The target is an SRPBCC family protein from Pseudonocardiaceae.

Target sequence: MADGEPLVEVSAVVTTSPEAVWARVLQVLRGAGTGYVTLEVDEVRRAAAIQGGWWYRGEWRVDAVGDGARLTHRVRNVARRGRWAVPLANRLFIGYRQRVEREFAAFVADLPG

Starting binder, the first template: NNNGRSDAEIGQLVLVEADQLYNEAIDKLEAWKARNPGASPEEIIAFLLKEFEKAAARLRAYEARLRQ

The two are predicted to dock like this:
Amino acid sequence: MADGEPLVEVSAVVTTSPEAVWARVLQVLRGAGTGYVTLEVDEVRRAAAIQGGWWYRGEWRVDAVGDGARLTHRVRNVARRGRWAVPLANRLFIGYRQRVEREFAAFVADLPG
Amino acid sequence: NNNGRSDAEIGQLVLVEADQLYNEAIDKLEAWKARNPGASPEEIIAFLLKEFEKAAARLRAYEARLRQ
């Protein structure tokens, strides 16, 4: 399990079943898949990650909580080259943390009931 | 319906595209540095900001197309 401090971490407890939340995570990540990204999927742990070629690593995990689930999303900076420039890029991509939070909230709001 | 994509799918596509466009800007910086070995830190930052601004504009256009 990755230990580093993420740039952003968001989570929510939802009433949607873990199976349904997980299916939605995979749908979204596979819909974003291109030849540029690496998609990692662990069906047993219900953990997935999408990683770009520079700095972005977005991790998703679904844990059962009662009949519902906890969905966690973490964004990490995995840049090896130009790591110093990542905060600069994020400043120009104004509200990067806020965008991650907004998109996560939208994801949760769109879950089946 | 955003071209059959949810807001979450569009959000992921935008984040992935941003990484790619800024990666290309880093490639341009590295090539420029090879041509300008005496460049100061200020010059390096100025070049990169210019390239990142171009990437940000392309990213906004990309997102606008997805949300049509």

All structures and binding outcomes here are computed; none is measured.

## Mutant 1

Binder Asn23 touches target Trp54 and Arg81, and binder Asp27 pairs with that arginine. What is the predicted outcome of N23D with D27K?

Result: No meaningful shift, so the template stays. The salt bridge moves to binder Asp23, while Lys27 puts a like charge beside the arginine. The effects may cancel.

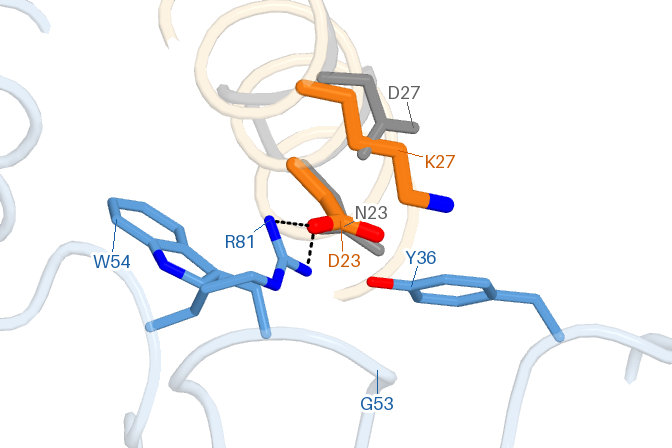
N23D and D27K near target Trp54 and Arg81, with old side chains gray, new ones orange and target residues blue. Only one of the repeated predictions is pictured each time, with dashes for its possible hydrogen bonds; some don't hold up in repeat predictions, and the text doesn't count them.

## Mutant 2

Binder Phe52, on the second helix, rests against target Ala85, Leu88, Ala89 and Leu92. Is F52V expected to make the binder stick better?

Result: No, predicted binding worsens. Valine reaches only target Ala89, probably too small to cover this hydrophobic patch.

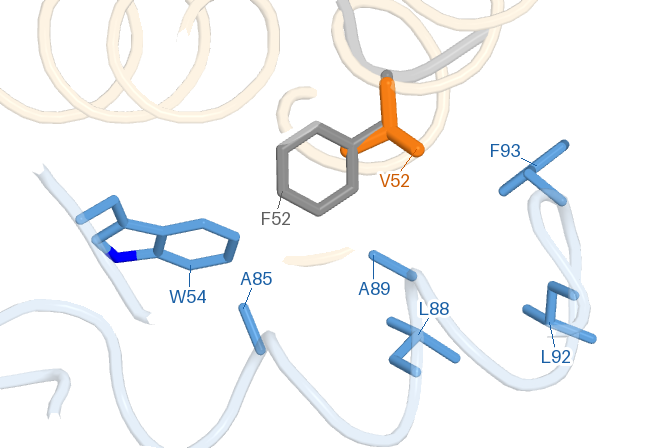
F52V beside target Ala85, Leu88, Ala89 and Leu92.

## Mutant 3

On the binder's first helix, Ala18 meets target Phe93, Tyr22 meets target Trp54 and Ala89, and Asp27 pairs with target Arg81. How would you summarise the effect of A18I, Y22R and D27S?

Result: Greatly reduced predicted binding. The binder cannot be placed reliably, so its contacts are unknown. Crowding at position 18 or charge among nonpolar neighbours at 22 may contribute.

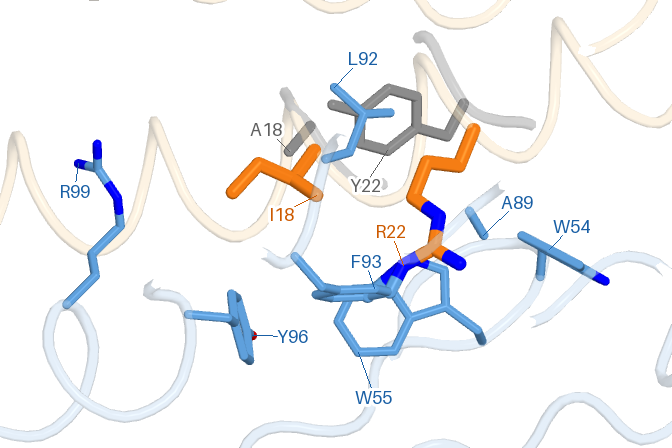
Y22R and A18I near target Trp54, Ala89 and Phe93.

## Mutant 4

Binder Leu48 lies against target Trp84. What is the predicted outcome of L48K?

Result: A large reduction. Lysine still touches the tryptophan, but binder Leu49 loses target Leu88. A charged group probably suits this oily surface poorly.

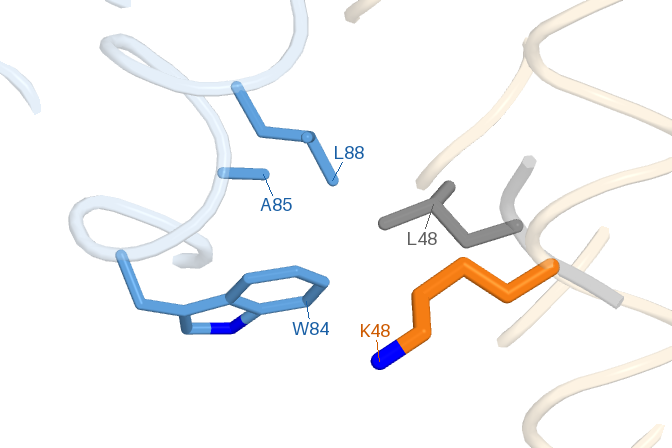
L48K beside target Trp84 and Leu88.

## Mutant 5

Binder Asp7 grazes target Glu103 and Ala106, binder Ala18 touches target Phe93, and binder Glu63 pairs with target Arg99. Do D7H, A18E and E63D strengthen predicted binding?

Result: No, they weaken it. His7 meets target Ala106, but Glu18 only brushes target Phe93 and Asp63 loses the salt bridge. Charge beside an aromatic ring may be costly, though no replacement is isolated.

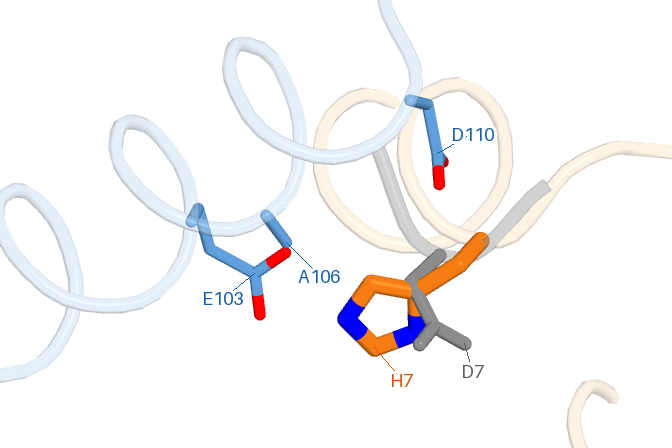
D7H near target Glu103, Ala106 and Asp110.

## Mutant 6

Binder Val16, on the first helix, contacts target Val37. What does V16I mean for binding?

Result: Enhanced predicted binding, and this becomes the template. Ile16 keeps that contact and adds target Tyr36, Ile50 and Tyr56. Its extra carbon appears to fill a hydrophobic pocket more completely.

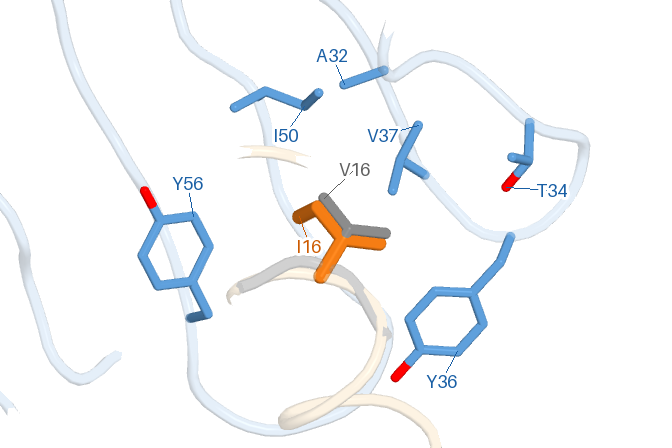
V16I among target Tyr36, Val37, Ile50 and Tyr56.

## Mutant 7

Binder Tyr22 touches target Trp54 and Ala89, binder Asn23 meets target Trp54 and Arg81, and binder Leu59 rests on target Phe93. What outcome is predicted for Y22H, N23Q and L59E?

Result: A large reduction. His22 keeps its neighbours and adds target Phe93, Gln23 loses the hydrogen bonds to target Arg81, and Glu59 trades its packing for a salt bridge to target Arg99. Greater polarity around the aromatic patch may be responsible.

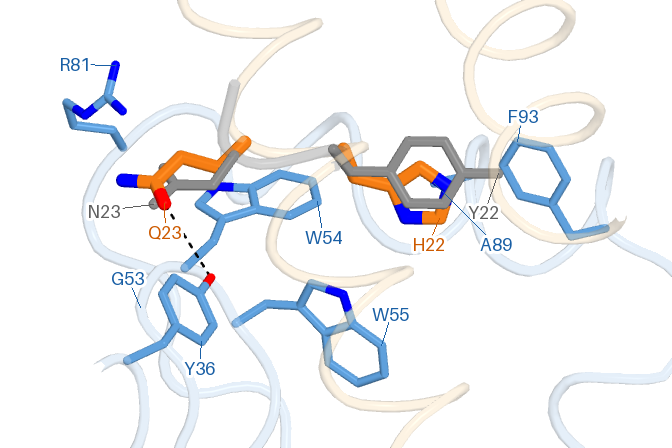
Y22H and N23Q near target Trp54, Arg81 and Phe93.

## Mutant 8

Binder Ala8 touches target Val28 and Phe107. Binder Asn23 and Asp27 engage target Arg81, the former also target Trp54. Are A8Y, N23G and D27S expected to tighten binding?

Result: Yes, predicted binding improves, and all three enter the template. Tyr8 keeps both neighbours, reaches target Glu103 and hydrogen-bonds to target Trp60. Binder Ser27 and the Gly23 backbone hydrogen-bond to target Arg81. The gain could come from either end of the helix.

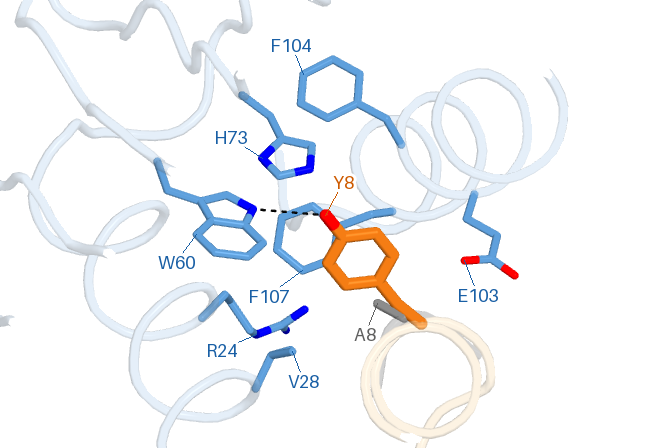
A8Y among target Val28, Trp60, Glu103 and Phe107.

## Mutant 9

Binder Asp7 has no lasting target contact, while binder Glu9 and Gln20 meet target Gly31 and Tyr36 respectively. How would you summarise D7S, E9Q and Q20K?

Result: Essentially unaltered predicted binding, so the template stays. Gln9 adds packing and a backbone hydrogen bond at target Val28. Ser7 remains free, and Lys20 keeps the old contacts, perhaps because they rely partly on backbone atoms.

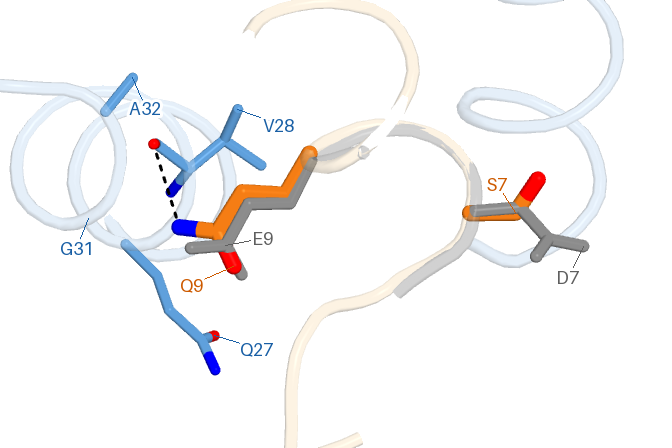
E9Q and D7S with target Val28 and Gly31.

## Mutant 10

Binder Gln12, Leu13 and Gln20 touch target Trp60, Ala32 and Tyr36 respectively. What is the predicted outcome of Q12F, L13F and Q20E?

Result: No meaningful shift, and none is kept. Phe12 adds target Val28, Leu29, Ile50 and Tyr56, Phe13 adds target Gly31, and Glu20 retains its partner. Binder Tyr8 loses its hydrogen bond to target Trp60, possibly offsetting the extra packing.

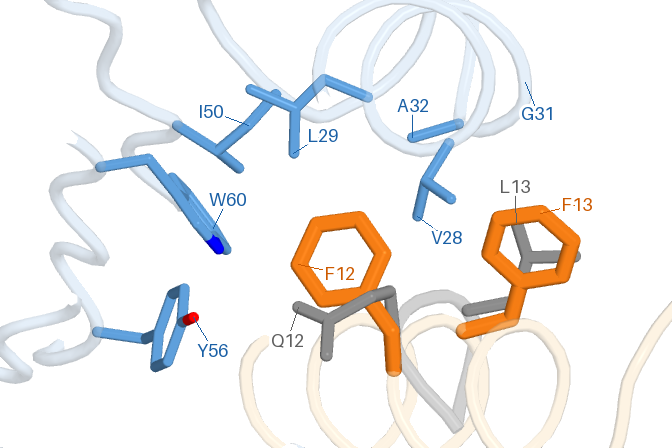
Q12F and L13F near target Val28, Ala32, Tyr56 and Trp60.

## Mutant 11

Binder Leu13 touches target Ala32, binder Gly23 hydrogen-bonds to target Arg81, and binder Phe52 covers target Leu88, Ala89 and Phe93. Do L13F, G23E and F52A improve modelled binding?

Result: No, they make it far worse. Phe13 adds target Gly31, and Glu23 meets target Trp54 and pairs with target Arg81, but Ala52 has no lasting contact. Losing the ring is the likeliest cause, since F52V alone is also harmful.

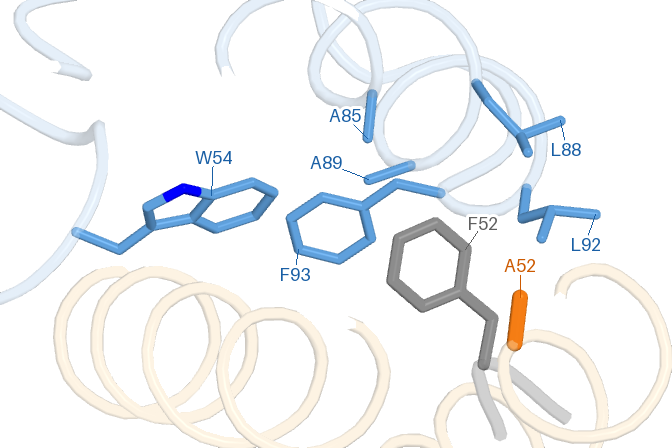
F52A beside target Leu88, Ala89 and Phe93.

## Mutant 12

Binder Ser27 hydrogen-bonds to target Arg81. What does S27R mean for binding?

Result: Predicted binding is about the same, and serine stays. Arg27 makes no stable target contact, which suggests that this hydrogen bond contributes little.

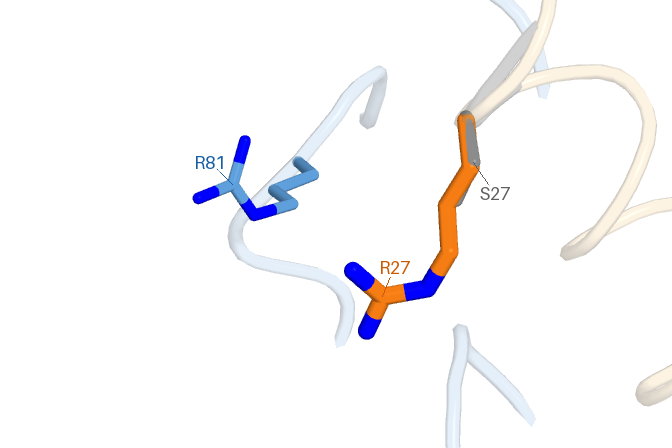
S27R with target Arg81.

## Mutant 13

Binder Gln12 touches target Trp60, and binder Phe52 lies on target Leu88, Ala89 and Phe93. What outcome is predicted for Q12M with F52I?

Result: A large reduction. Met12 contacts target Val28, Leu29 and Trp60, while Ile52 exchanges target Phe93 for Leu92. As with valine, a branched side chain seems a poor substitute for the broad ring, although Q12M may share the blame.

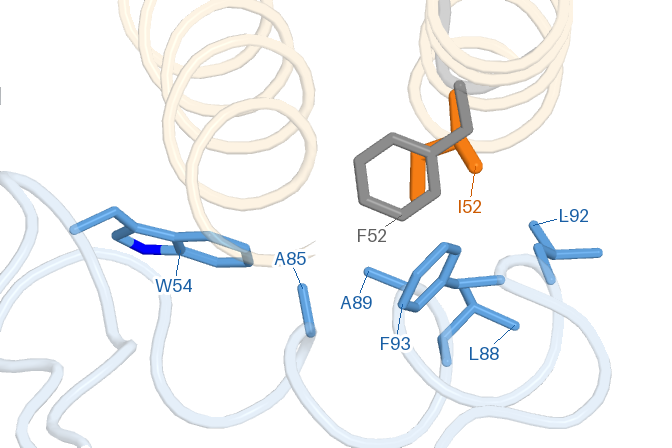
F52I near target Leu88, Ala89, Leu92 and Phe93.

## Mutant 14

Binder Asp19 hydrogen-bonds to target Tyr36 and the target backbone from Gly53 to Tyr56. Binder Gln20 also meets that Tyr36, and binder Glu53 touches target Phe93. Are D19S, Q20V and E53F expected to help the binder stick?

Result: No, predicted binding is far worse, with no reliable bound arrangement. Short, uncharged serine probably cannot sustain the aspartate's network, but the other replacements may matter too.

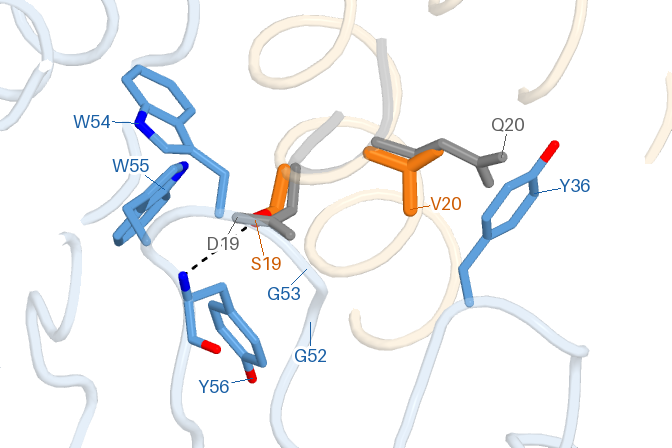
D19S and Q20V beside target Tyr36 and Gly52 through Tyr56.

## Mutant 15

Binder Tyr8 contacts target Val28, Trp60, Glu103 and Phe107, while binder Tyr22 lies against target Trp54, Phe93 and Ile94. How would you summarise Y8A with Y22F?

Result: Enhanced predicted binding, and both join the template. Phe22 adds target Ala89. Ala8 keeps only target Phe107, but binder Ser6 and Glu9 now bond to target Arg24. Shedding a hydroxyl at 22 may suit its nonpolar surroundings, and alanine may let the helix end settle. Their shares cannot be separated.

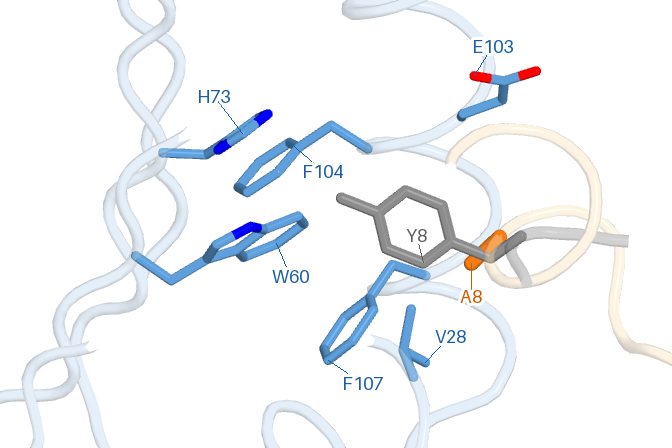
Y8A among target Val28, Trp60, Glu103 and Phe107.

## Mutant 16

Binder Glu9 pairs with target Arg24 and touches target Val28. Binder Phe22 sits among target Trp54, Ala89, Phe93 and Ile94, and binder Leu48 meets target Trp84. What is the predicted outcome of E9P, F22Y and L48I?

Result: A reduction. Tyr22 and Ile48 keep the same partners, but binder Pro9 and Ser6 both lose target Arg24. Proline may disturb the helix, and the restored hydroxyl may also carry a cost.

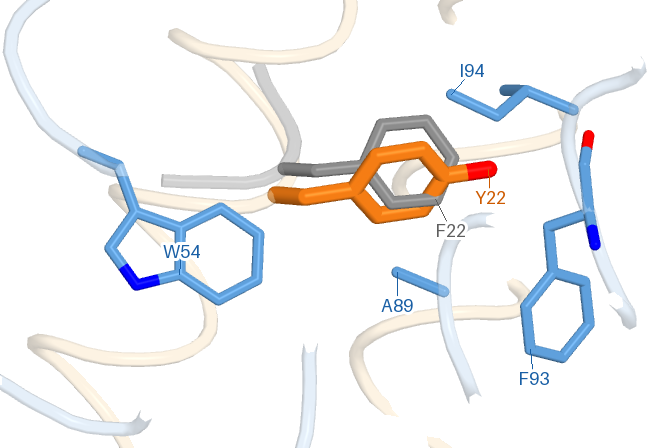
F22Y among target Trp54, Ala89, Phe93 and Ile94.

## Mutant 17

Binder Gly11 skims target Glu103, and binder Glu53 rests on target Phe93. Do G11S and E53V strengthen predicted binding?

Result: No, it stays roughly where it was, and neither is kept. Ser11 sits against target Glu103 and Val53 retains target Phe93, while binder Gln12 loses target Leu29. Both replaced positions seem to tolerate some change.

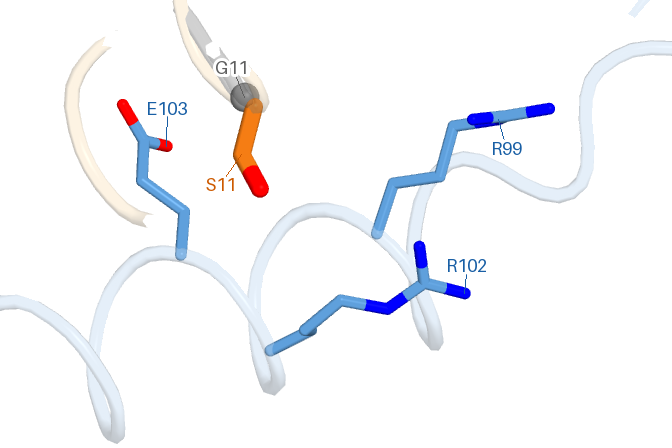
G11S near target Arg99, Arg102 and Glu103.

## Mutant 18

Binder Glu63 forms a salt bridge with target Arg99. What does E63D alone mean for binding?

Result: Essentially unaltered predicted binding, so glutamate stays. Here the shorter acid keeps the bridge. That casts suspicion on the other replacements in mutant 5, although that mutant has a different template and loses the bridge.

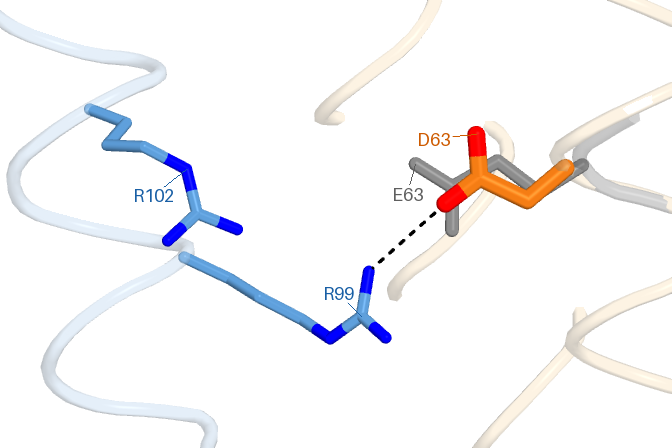
E63D near target Arg99 and Arg102.

## What does this target want from a binder?

The best design is mutant 15, predicted to bind far better than the start, from which it differs by V16I, Y22F, N23G and D27S.

Its sequence: NNNGRSDAEIGQLVLIEADQLFGEAISKLEAWKARNPGASPEEIIAFLLKEFEKAAARLRAYEARLRQ

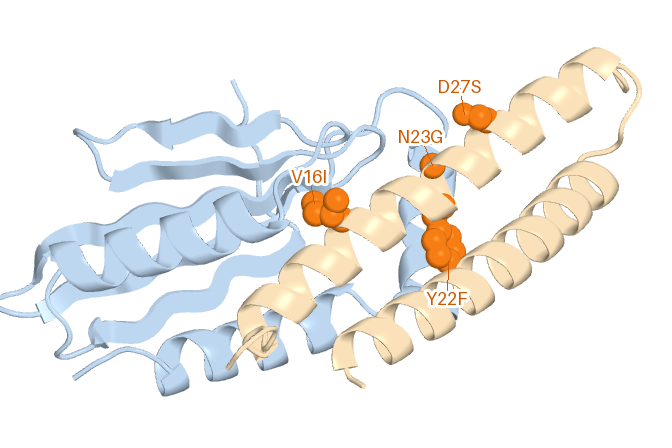
The final complex, with the target pale blue, the binder pale orange and side chains that differ from the start as orange spheres.

On the binder's first helix, the predictions favor Ile16 against target Tyr36, Val37, Ile50 and Tyr56, the only gain traced to a single replacement. Combined replacements also support Asp19 for hydrogen bonds to the target backbone at Gly53 to Tyr56, and a nonpolar ring, Phe22, against target Trp54 and Phe93.

On the binder's second helix, they favor aromatic Phe52 over target Ala85, Leu88, Ala89 and Phe93, and hydrophobic Leu48 against target Trp84. At the edges, binder Glu9 pairs with target Arg24, either acid can serve at binder position 63, and binder position 27 accepts varied polar residues.

The predictions argue against shrinking binder Phe52 or placing lysine at 48. Less directly, they disfavor replacing binder Asp19, putting proline at 9, or introducing charge at 18, 22 or 59. Extra contacts alone, such as those of binder Phe12 and Phe13, do not ensure better predicted binding.